Interviewer: The target is a bacterial helix-turn-helix domain-containing protein.

Its sequence is: MLVEKLLLKPEEAAEVLSIGRSKVYELIGTGELASVRIGASRRIPAEALVEFVSRLRGLVTDSAAGGRP

The starting minibinder is: MPREVRRLLRELRRAKRIIRAYARKNAEFRADLLHILRYASRAERALKRRPSRRAIRLARYGVNFATFFLEYVREHLAEDNQ

Folding the sequences together gives this model.
Amino acid sequence: MLVEKLLLKPEEAAEVLSIGRSKVYELIGTGELASVRIGASRRIPAEALVEFVSRLRGLVTDSAAGGRP
Amino acid sequence: MPREVRRLLRELRRAKRIIRAYARKNAEFRADLLHILRYASRAERALKRRPSRRAIRLARYGVNFATFFLEYVREHLAEDNQ
């Protein structure tokens, strides 16, 4: 049971996005997916996942700042 | 630009060697490590063929990718090895 998960393990982020675990780390490496460190561990903020998906959709909301070119 | 290209090639080759060693001994992470290995190999090939801005960027991403995933693997193995 998830009460509310604000920071996800990379494995959890991979499941949520339906992609491979190493693909999550690829996206972190390119800067496309934001992450934070807690001690030695990396976590992905839930908001980063939402923002990433929004950017992938591209035509609806690429940024909160107003998305029209 | 030759300095950064040489550095990135060294980093990619080092990362590939480490990735191969881990993949040989750790079936749990093998698929992920092979993904990184393919990425790093593409980046290395691109730099060797033509060290363009795009090839350099791909190489930087490959080094980051490898670094972050190996950090994870090492941490995971330390926790799981009793």

Designer: All structures and binding effects here are computed, not measured, so they may be mistaken.

Interviewer: How does changing the binder's histidine 76 to lysine alter the way it recognises the target?

Designer: Predicted recognition improves. His76, on the binder's third helix, has no stable partner, whereas lysine forms a salt bridge with target Glu11. Its longer, positively charged side chain probably suits that acidic residue better. Binder Phe69 also gains contact with target Ser22. Lys76 is carried forward.

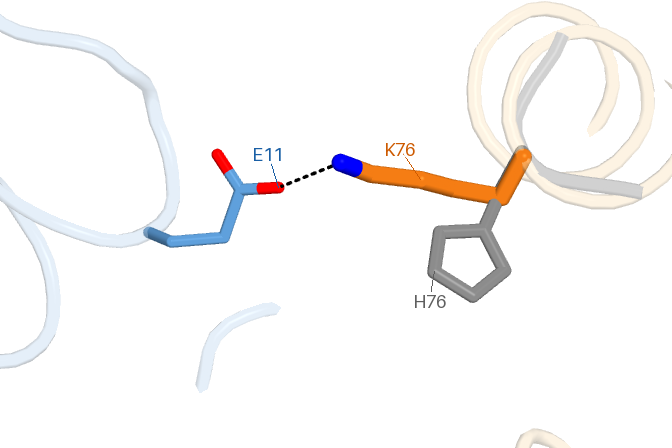
Histidine 76 to lysine beside target Glu11, with the old binder overlaid on the new pose, the old side chain gray, the new one orange and target residues blue. Throughout, dashed lines are the polar contacts of just the one model drawn; some don't hold up in repeat predictions, and the text doesn't count them.

Interviewer: With tyrosine 61 to aspartate and phenylalanine 68 to glycine together, is binding stronger or weaker?

Designer: Stronger, by prediction. On the third helix, Tyr61 rests against target Thr30, and aspartate touches Gly29 as well. Binder Phe68 lies against target Tyr25, Ile28, Gly29 and Arg42, while glycine only grazes Tyr25. Binder His35 also loses contact with target Lys23. These contacts don't explain the gain, and this candidate alone can't separate the changes. Both are kept.

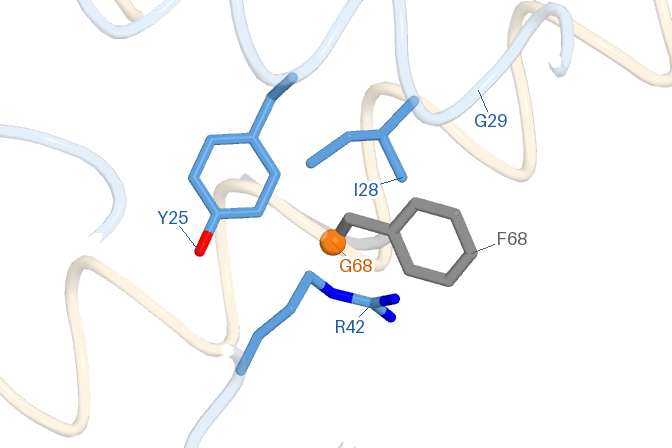
Phenylalanine 68 to glycine, with target Tyr25, Ile28, Gly29 and Arg42.

Interviewer: What's glutamate 71 to isoleucine likely to do to binding?

Designer: Likely diminish it greatly. In the best design so far, Glu71 on the third helix forms a salt bridge with target Arg37. Isoleucine has no charge and finds no lasting contact. Binder Tyr72 gains a hydrogen bond to target Arg21, but apparently that can't replace the charge pair. Glu71 stays.

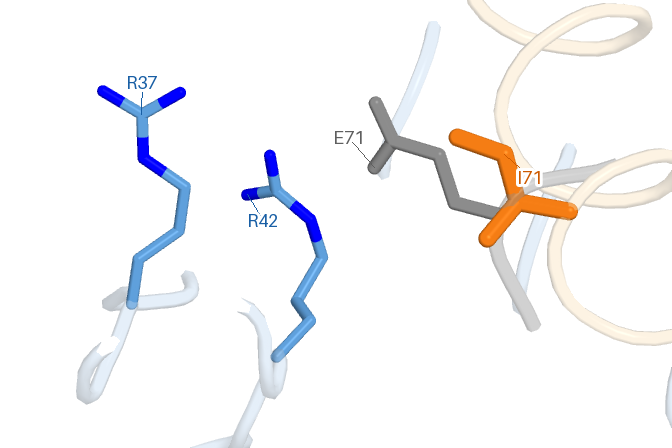
Glutamate 71 to isoleucine, with target Arg37 and Arg42.

Interviewer: Is tyrosine 72 to histidine enhancing, neutral or detrimental for affinity?

Designer: Strongly detrimental, as modelled. Tyr72, on the third helix, nestles against target Pro10, Glu11, Arg21 and Tyr25 and hydrogen-bonds to Glu11. Histidine hydrogen-bonds to target Glu11 and Tyr25 but misses Pro10 and Arg21, and binder Asp32 loses its packing against that arginine. The larger ring's reach seems to matter, so Tyr72 stays.

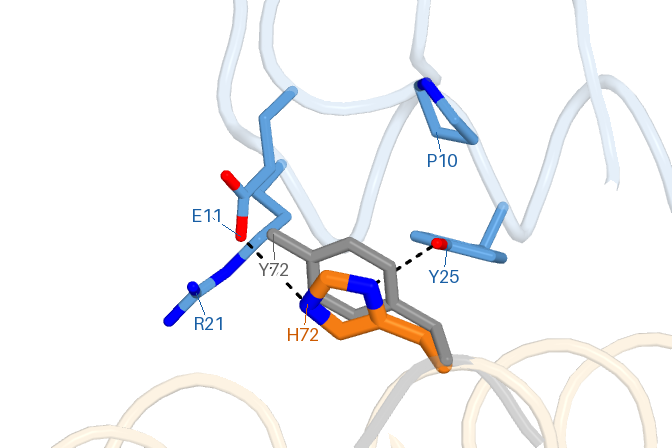
Tyrosine 72 to histidine, with target Pro10, Glu11, Arg21 and Tyr25.

Interviewer: How does aspartate 61 to histidine affect recognition?

Designer: Predicted recognition is essentially unchanged. Aspartate touches target Gly29 and Thr30, histidine only Thr30, and binder Tyr72 loses its packing against target Glu11. The negative charge at 61 looks dispensable, but with no gain, Asp61 remains.

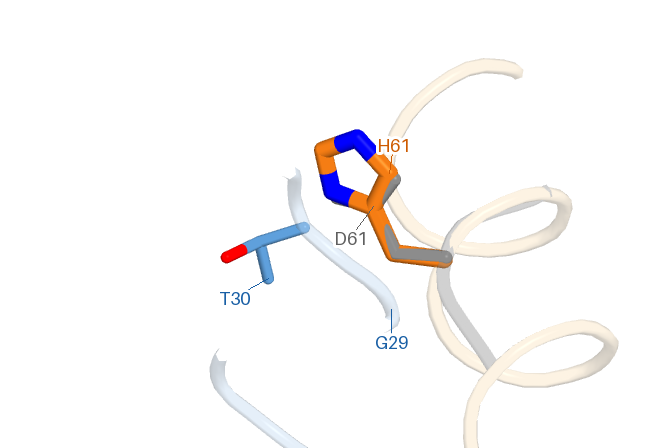
Aspartate 61 to histidine, with target Gly29 and Thr30.

Interviewer: Pick the word for binding after threonine 67 to serine: stronger or weaker?

Designer: Neither; the predictions are about equal. This position is on the third helix, but neither residue makes a lasting contact with the target. Serine keeps the hydroxyl and drops a methyl group that the interface apparently doesn't use. Thr67 stays.

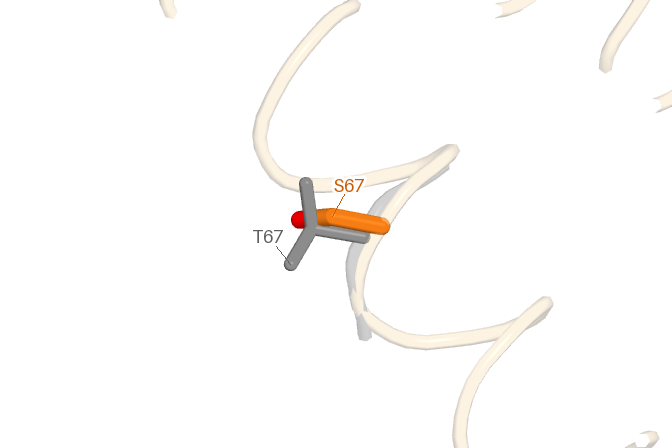
Threonine 67 to serine, with no target residue near enough to draw.

Interviewer: What would you expect from isoleucine 36 to valine?

Designer: It likely enhances binding. Ile36, on the second helix, has no stable target contact, and valine just brushes target Ser22. Next door, binder His35 gains packing against target Lys23 and Glu26. Perhaps the smaller side chain lets this stretch of helix settle against the target. Val36 joins the best design so far.

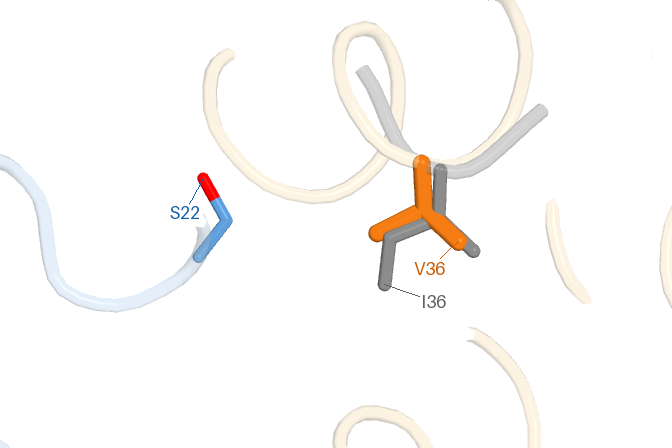
Isoleucine 36 to valine, with target Ser22.

Interviewer: How would you classify phenylalanine 65 to arginine: enhancing, neutral or detrimental?

Designer: Severely detrimental to predicted affinity. Phe65, on the third helix, lies across Ser22, Tyr25 and Glu26 of a target helix. With arginine, the binder can't be placed reliably, so there are no new contacts to read. A flexible, charged side chain may be a poor substitute for a nonpolar ring here, even with a glutamate nearby. Phe65 stays.

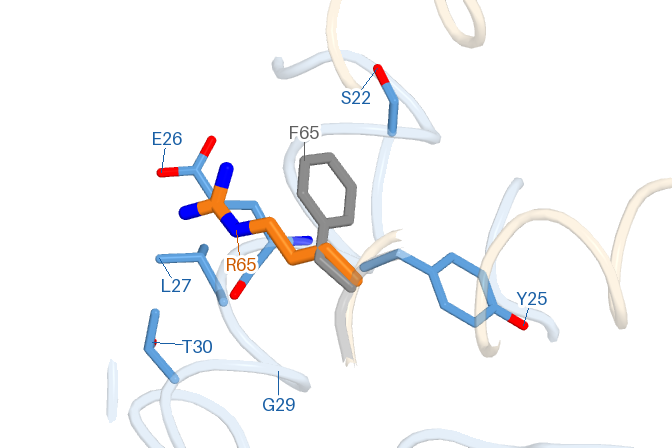
Phenylalanine 65 to arginine, overlaid on the earlier design's pose, with target residues including Ser22, Tyr25 and Glu26.

Interviewer: And how does phenylalanine 65 to leucine alter recognition?

Designer: Computed recognition is about the same. Leucine keeps the contacts with target Tyr25 and Glu26 but loses Ser22, whose backbone gains a hydrogen bond with binder Asp32. That suggests nonpolar packing matters more here than aromatic character. Phe65 is retained.

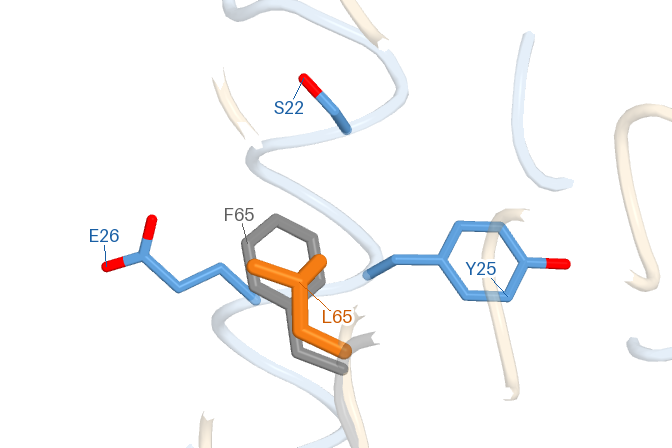
Phenylalanine 65 to leucine, with target Ser22, Tyr25 and Glu26.

Interviewer: Changing aspartate 61 to tyrosine restores the starting residue. Stronger or weaker?

Designer: Neither; expected binding is about equal. Both residues lean on target Thr30, and Asp61 stays. This hints that the earlier paired gain comes from phenylalanine 68 to glycine, perhaps through relieved crowding, although the binder now also carries Val36.

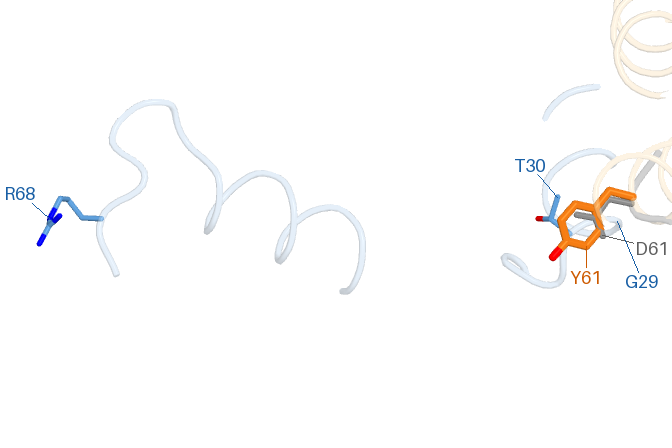
Aspartate 61 to tyrosine, with target Gly29, Thr30 and Arg68.

Interviewer: What's aspartate 32 to leucine likely to do?

Designer: Likely diminish binding sharply. From the second helix, Asp32 forms a salt bridge with target Arg21 and both touches and hydrogen-bonds to Ser22. The leucine candidate has no dependable bound arrangement. Leucine is roughly similar in shape but offers neither charge nor side-chain hydrogen bonds, which probably accounts for the loss. Asp32 stays.

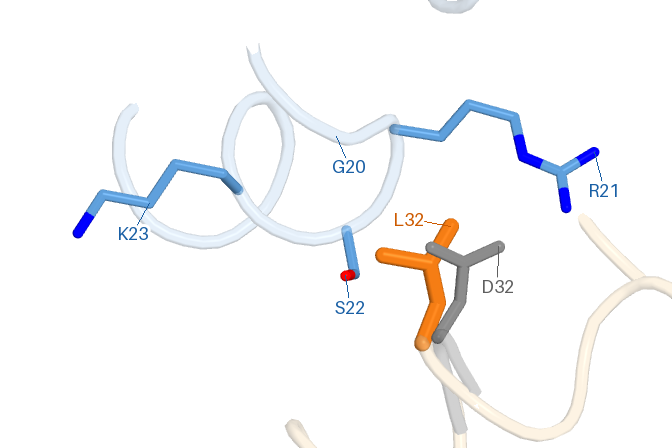
Aspartate 32 to leucine, overlaid on the earlier design's pose, with target Gly20, Arg21, Ser22 and Lys23.

Interviewer: Classify phenylalanine 65 to tryptophan combined with glutamate 71 to aspartate.

Designer: Highly detrimental in the prediction. Tryptophan keeps phenylalanine's contacts and adds a hydrogen bond to the backbone of target Ser22. The shorter Asp71, however, only skims target Arg37, losing the salt bridge. Binder His35 loses its hold on target Ser22, and binder Glu28 loses a backbone hydrogen bond to target Arg21. Extra bulk, shorter reach or both could be responsible. Neither change is kept.

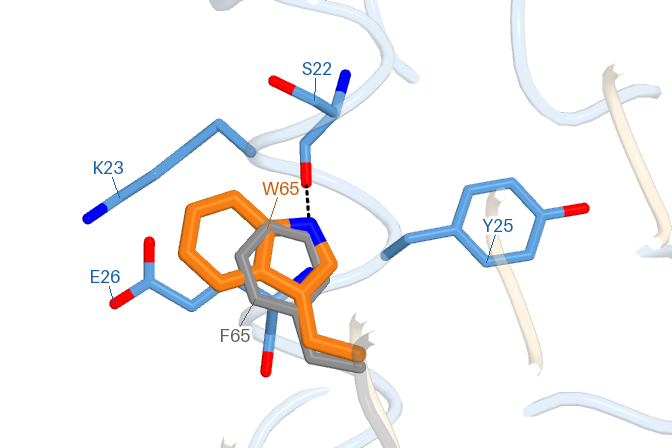
Phenylalanine 65 to tryptophan, with target Ser22, Lys23, Tyr25 and Glu26.

Interviewer: What happens to recognition with valine 36 to methionine?

Designer: It is predicted to worsen. Valine's light touch on target Ser22 disappears, and methionine establishes nothing in its place. Since isoleucine also fares worse than valine, this position seems to prefer a compact side chain. Val36 stays.

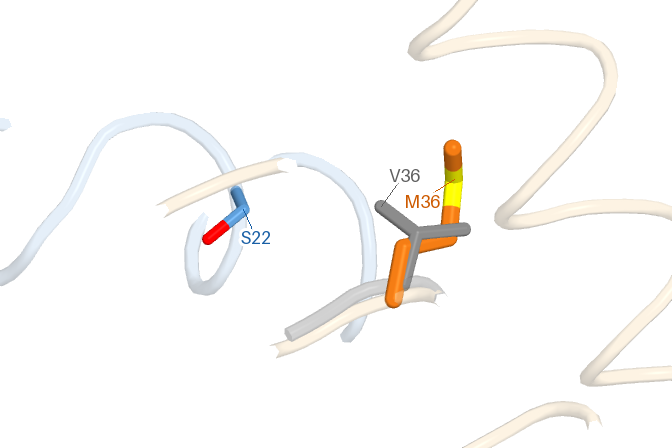
Valine 36 to methionine, with target Ser22.

Interviewer: Take phenylalanine 29 to aspartate with aspartate 32 to glutamine. Stronger or weaker?

Designer: Far weaker, as computed. Both second-helix residues engage target Arg21, Phe29 through packing and Asp32 through its salt bridge. The candidate's position on the target is uncertain. Moving the negative charge to 29 apparently doesn't replace that arrangement, though I can't assign the loss to either change. Both are dropped.

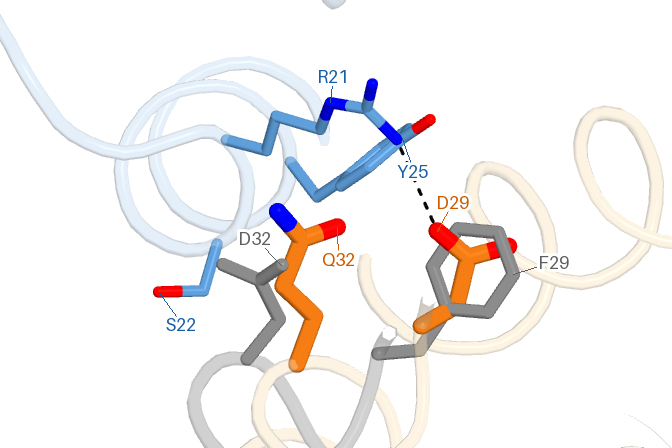
Phenylalanine 29 to aspartate and aspartate 32 to glutamine, with target Arg21, Ser22 and Tyr25.

Interviewer: What are histidine 35 to tyrosine and phenylalanine 69 to valine likely to do together?

Designer: Likely diminish binding a great deal. His35, on the second helix, hydrogen-bonds to target Ser22 and Glu26 and touches Lys23. Phe69, on the third, sits against target Arg21, Ser22 and Tyr25. No trustworthy complex emerges for this candidate. Tyrosine may be too large for its site, or valine too small for its own. Neither is adopted.

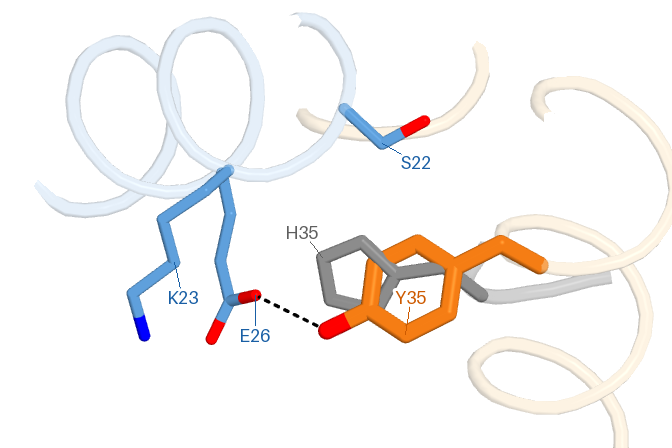
Histidine 35 to tyrosine, with target Ser22, Lys23 and Glu26.

Interviewer: Now pair histidine 35 to tyrosine with tyrosine 72 to lysine. Enhancing, neutral or detrimental?

Designer: Very detrimental to modelled affinity, again without a reliable placement. Besides replacing His35, this removes the ring that meets target Pro10, Arg21 and Tyr25. Lysine could in principle pair with target Glu11, but it lacks that broad surface. Tyr35 never appears alone, so its share of the loss is unknown. The best design so far stands.

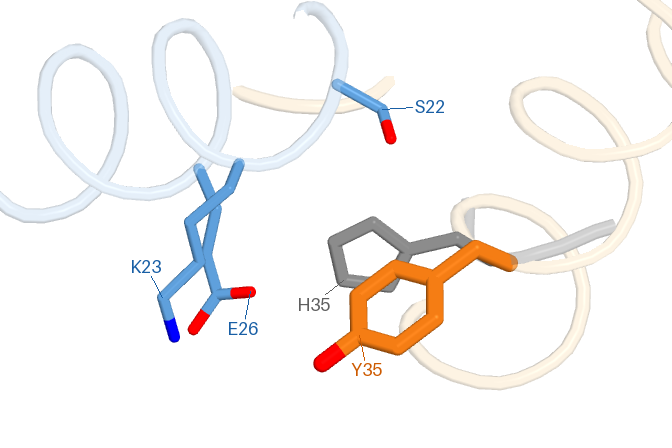
Histidine 35 to tyrosine, overlaid on the earlier design's pose, with target Ser22, Lys23 and Glu26.

Interviewer: How does histidine 35 to lysine, on its own, alter recognition?

Designer: Predicted recognition worsens. Lysine makes only glancing contact with target Ser22, giving up histidine's hydrogen bonds and its packing against target Lys23 and Glu26. The compact ring probably positions its polar atoms in a way a flexible amine can't. His35 stays.

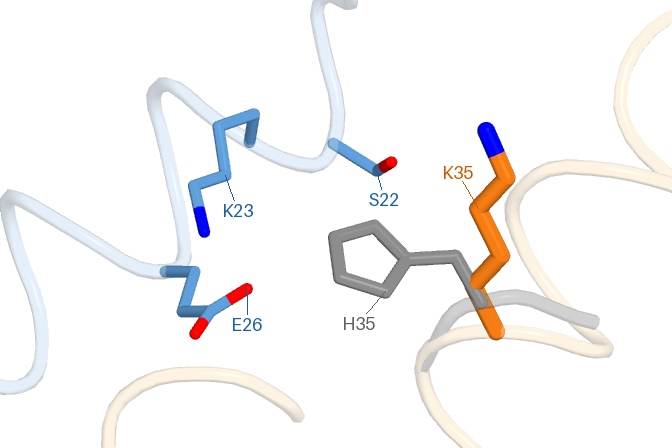
Histidine 35 to lysine, with target Ser22, Lys23 and Glu26.

Interviewer: With aspartate 61 to asparagine, is binding stronger or weaker?

Designer: Neither; it is predicted to be about equal. Asparagine keeps the contact with target Thr30 and adds Gly29. As with histidine and tyrosine here, removing the charge seems to matter little. Asp61 remains.

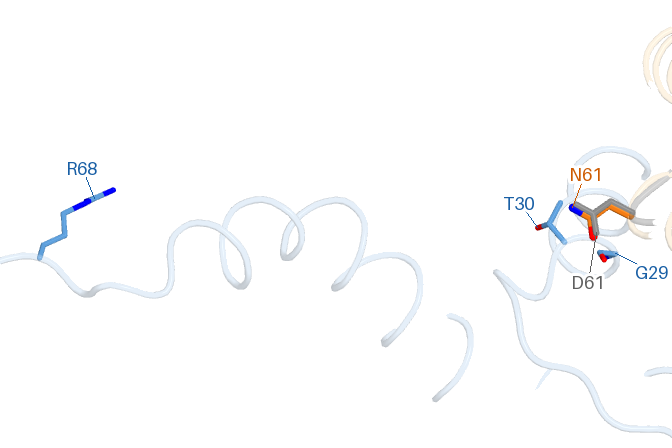
Aspartate 61 to asparagine, with target Gly29, Thr30 and Arg68.

Interviewer: Which design is best overall?

Designer: The one combining isoleucine 36 to valine, tyrosine 61 to aspartate, phenylalanine 68 to glycine and histidine 76 to lysine. Its predicted binding is far better than the starting design's, and its interface is modelled with confidence.

Its sequence is: MPREVRRLLRELRRAKRIIRAYARKNAEFRADLLHVLRYASRAERALKRRPSRRAIRLARDGVNFATGFLEYVREKLAEDNQ

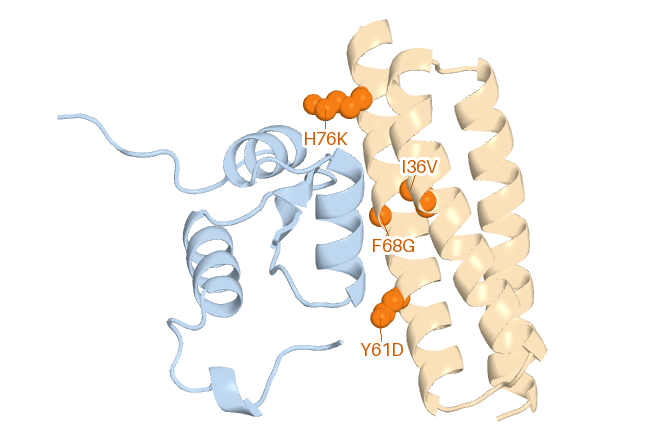
The whole final complex, with the target pale blue, the binder pale orange and side chains that differ from the start as orange spheres.

Interviewer: What does this target want from a binder?

Designer: The predictions favor two helices gripping the target's helical stretch from Arg21 to Thr30. On the binder's second helix, they favor aspartate at 32 for target Arg21 and Ser22, histidine at 35 for target Ser22 and Glu26, and a compact valine at 36. On the third, they favor phenylalanine or leucine at 65 against target Tyr25 and Glu26, and tyrosine at 72 for both packing and hydrogen bonding. Long, charged side chains complete the grip, with binder Glu71 pairing with target Arg37 and binder Lys76 with target Glu11.

Binder Phe29 and Phe69 pack around target Arg21, though neither is changed alone. Binder Glu28, Tyr39, Asn64 and Glu75 also make contacts, but their preferences are untested. Position 61 is tolerant, 67 accepts serine, and 68 seems better as glycine than phenylalanine.

The predictions argue against hydrophobic replacements for the acids at 32 and 71, arginine at 65, histidine at 72, lysine at 35 and side chains larger than valine at 36.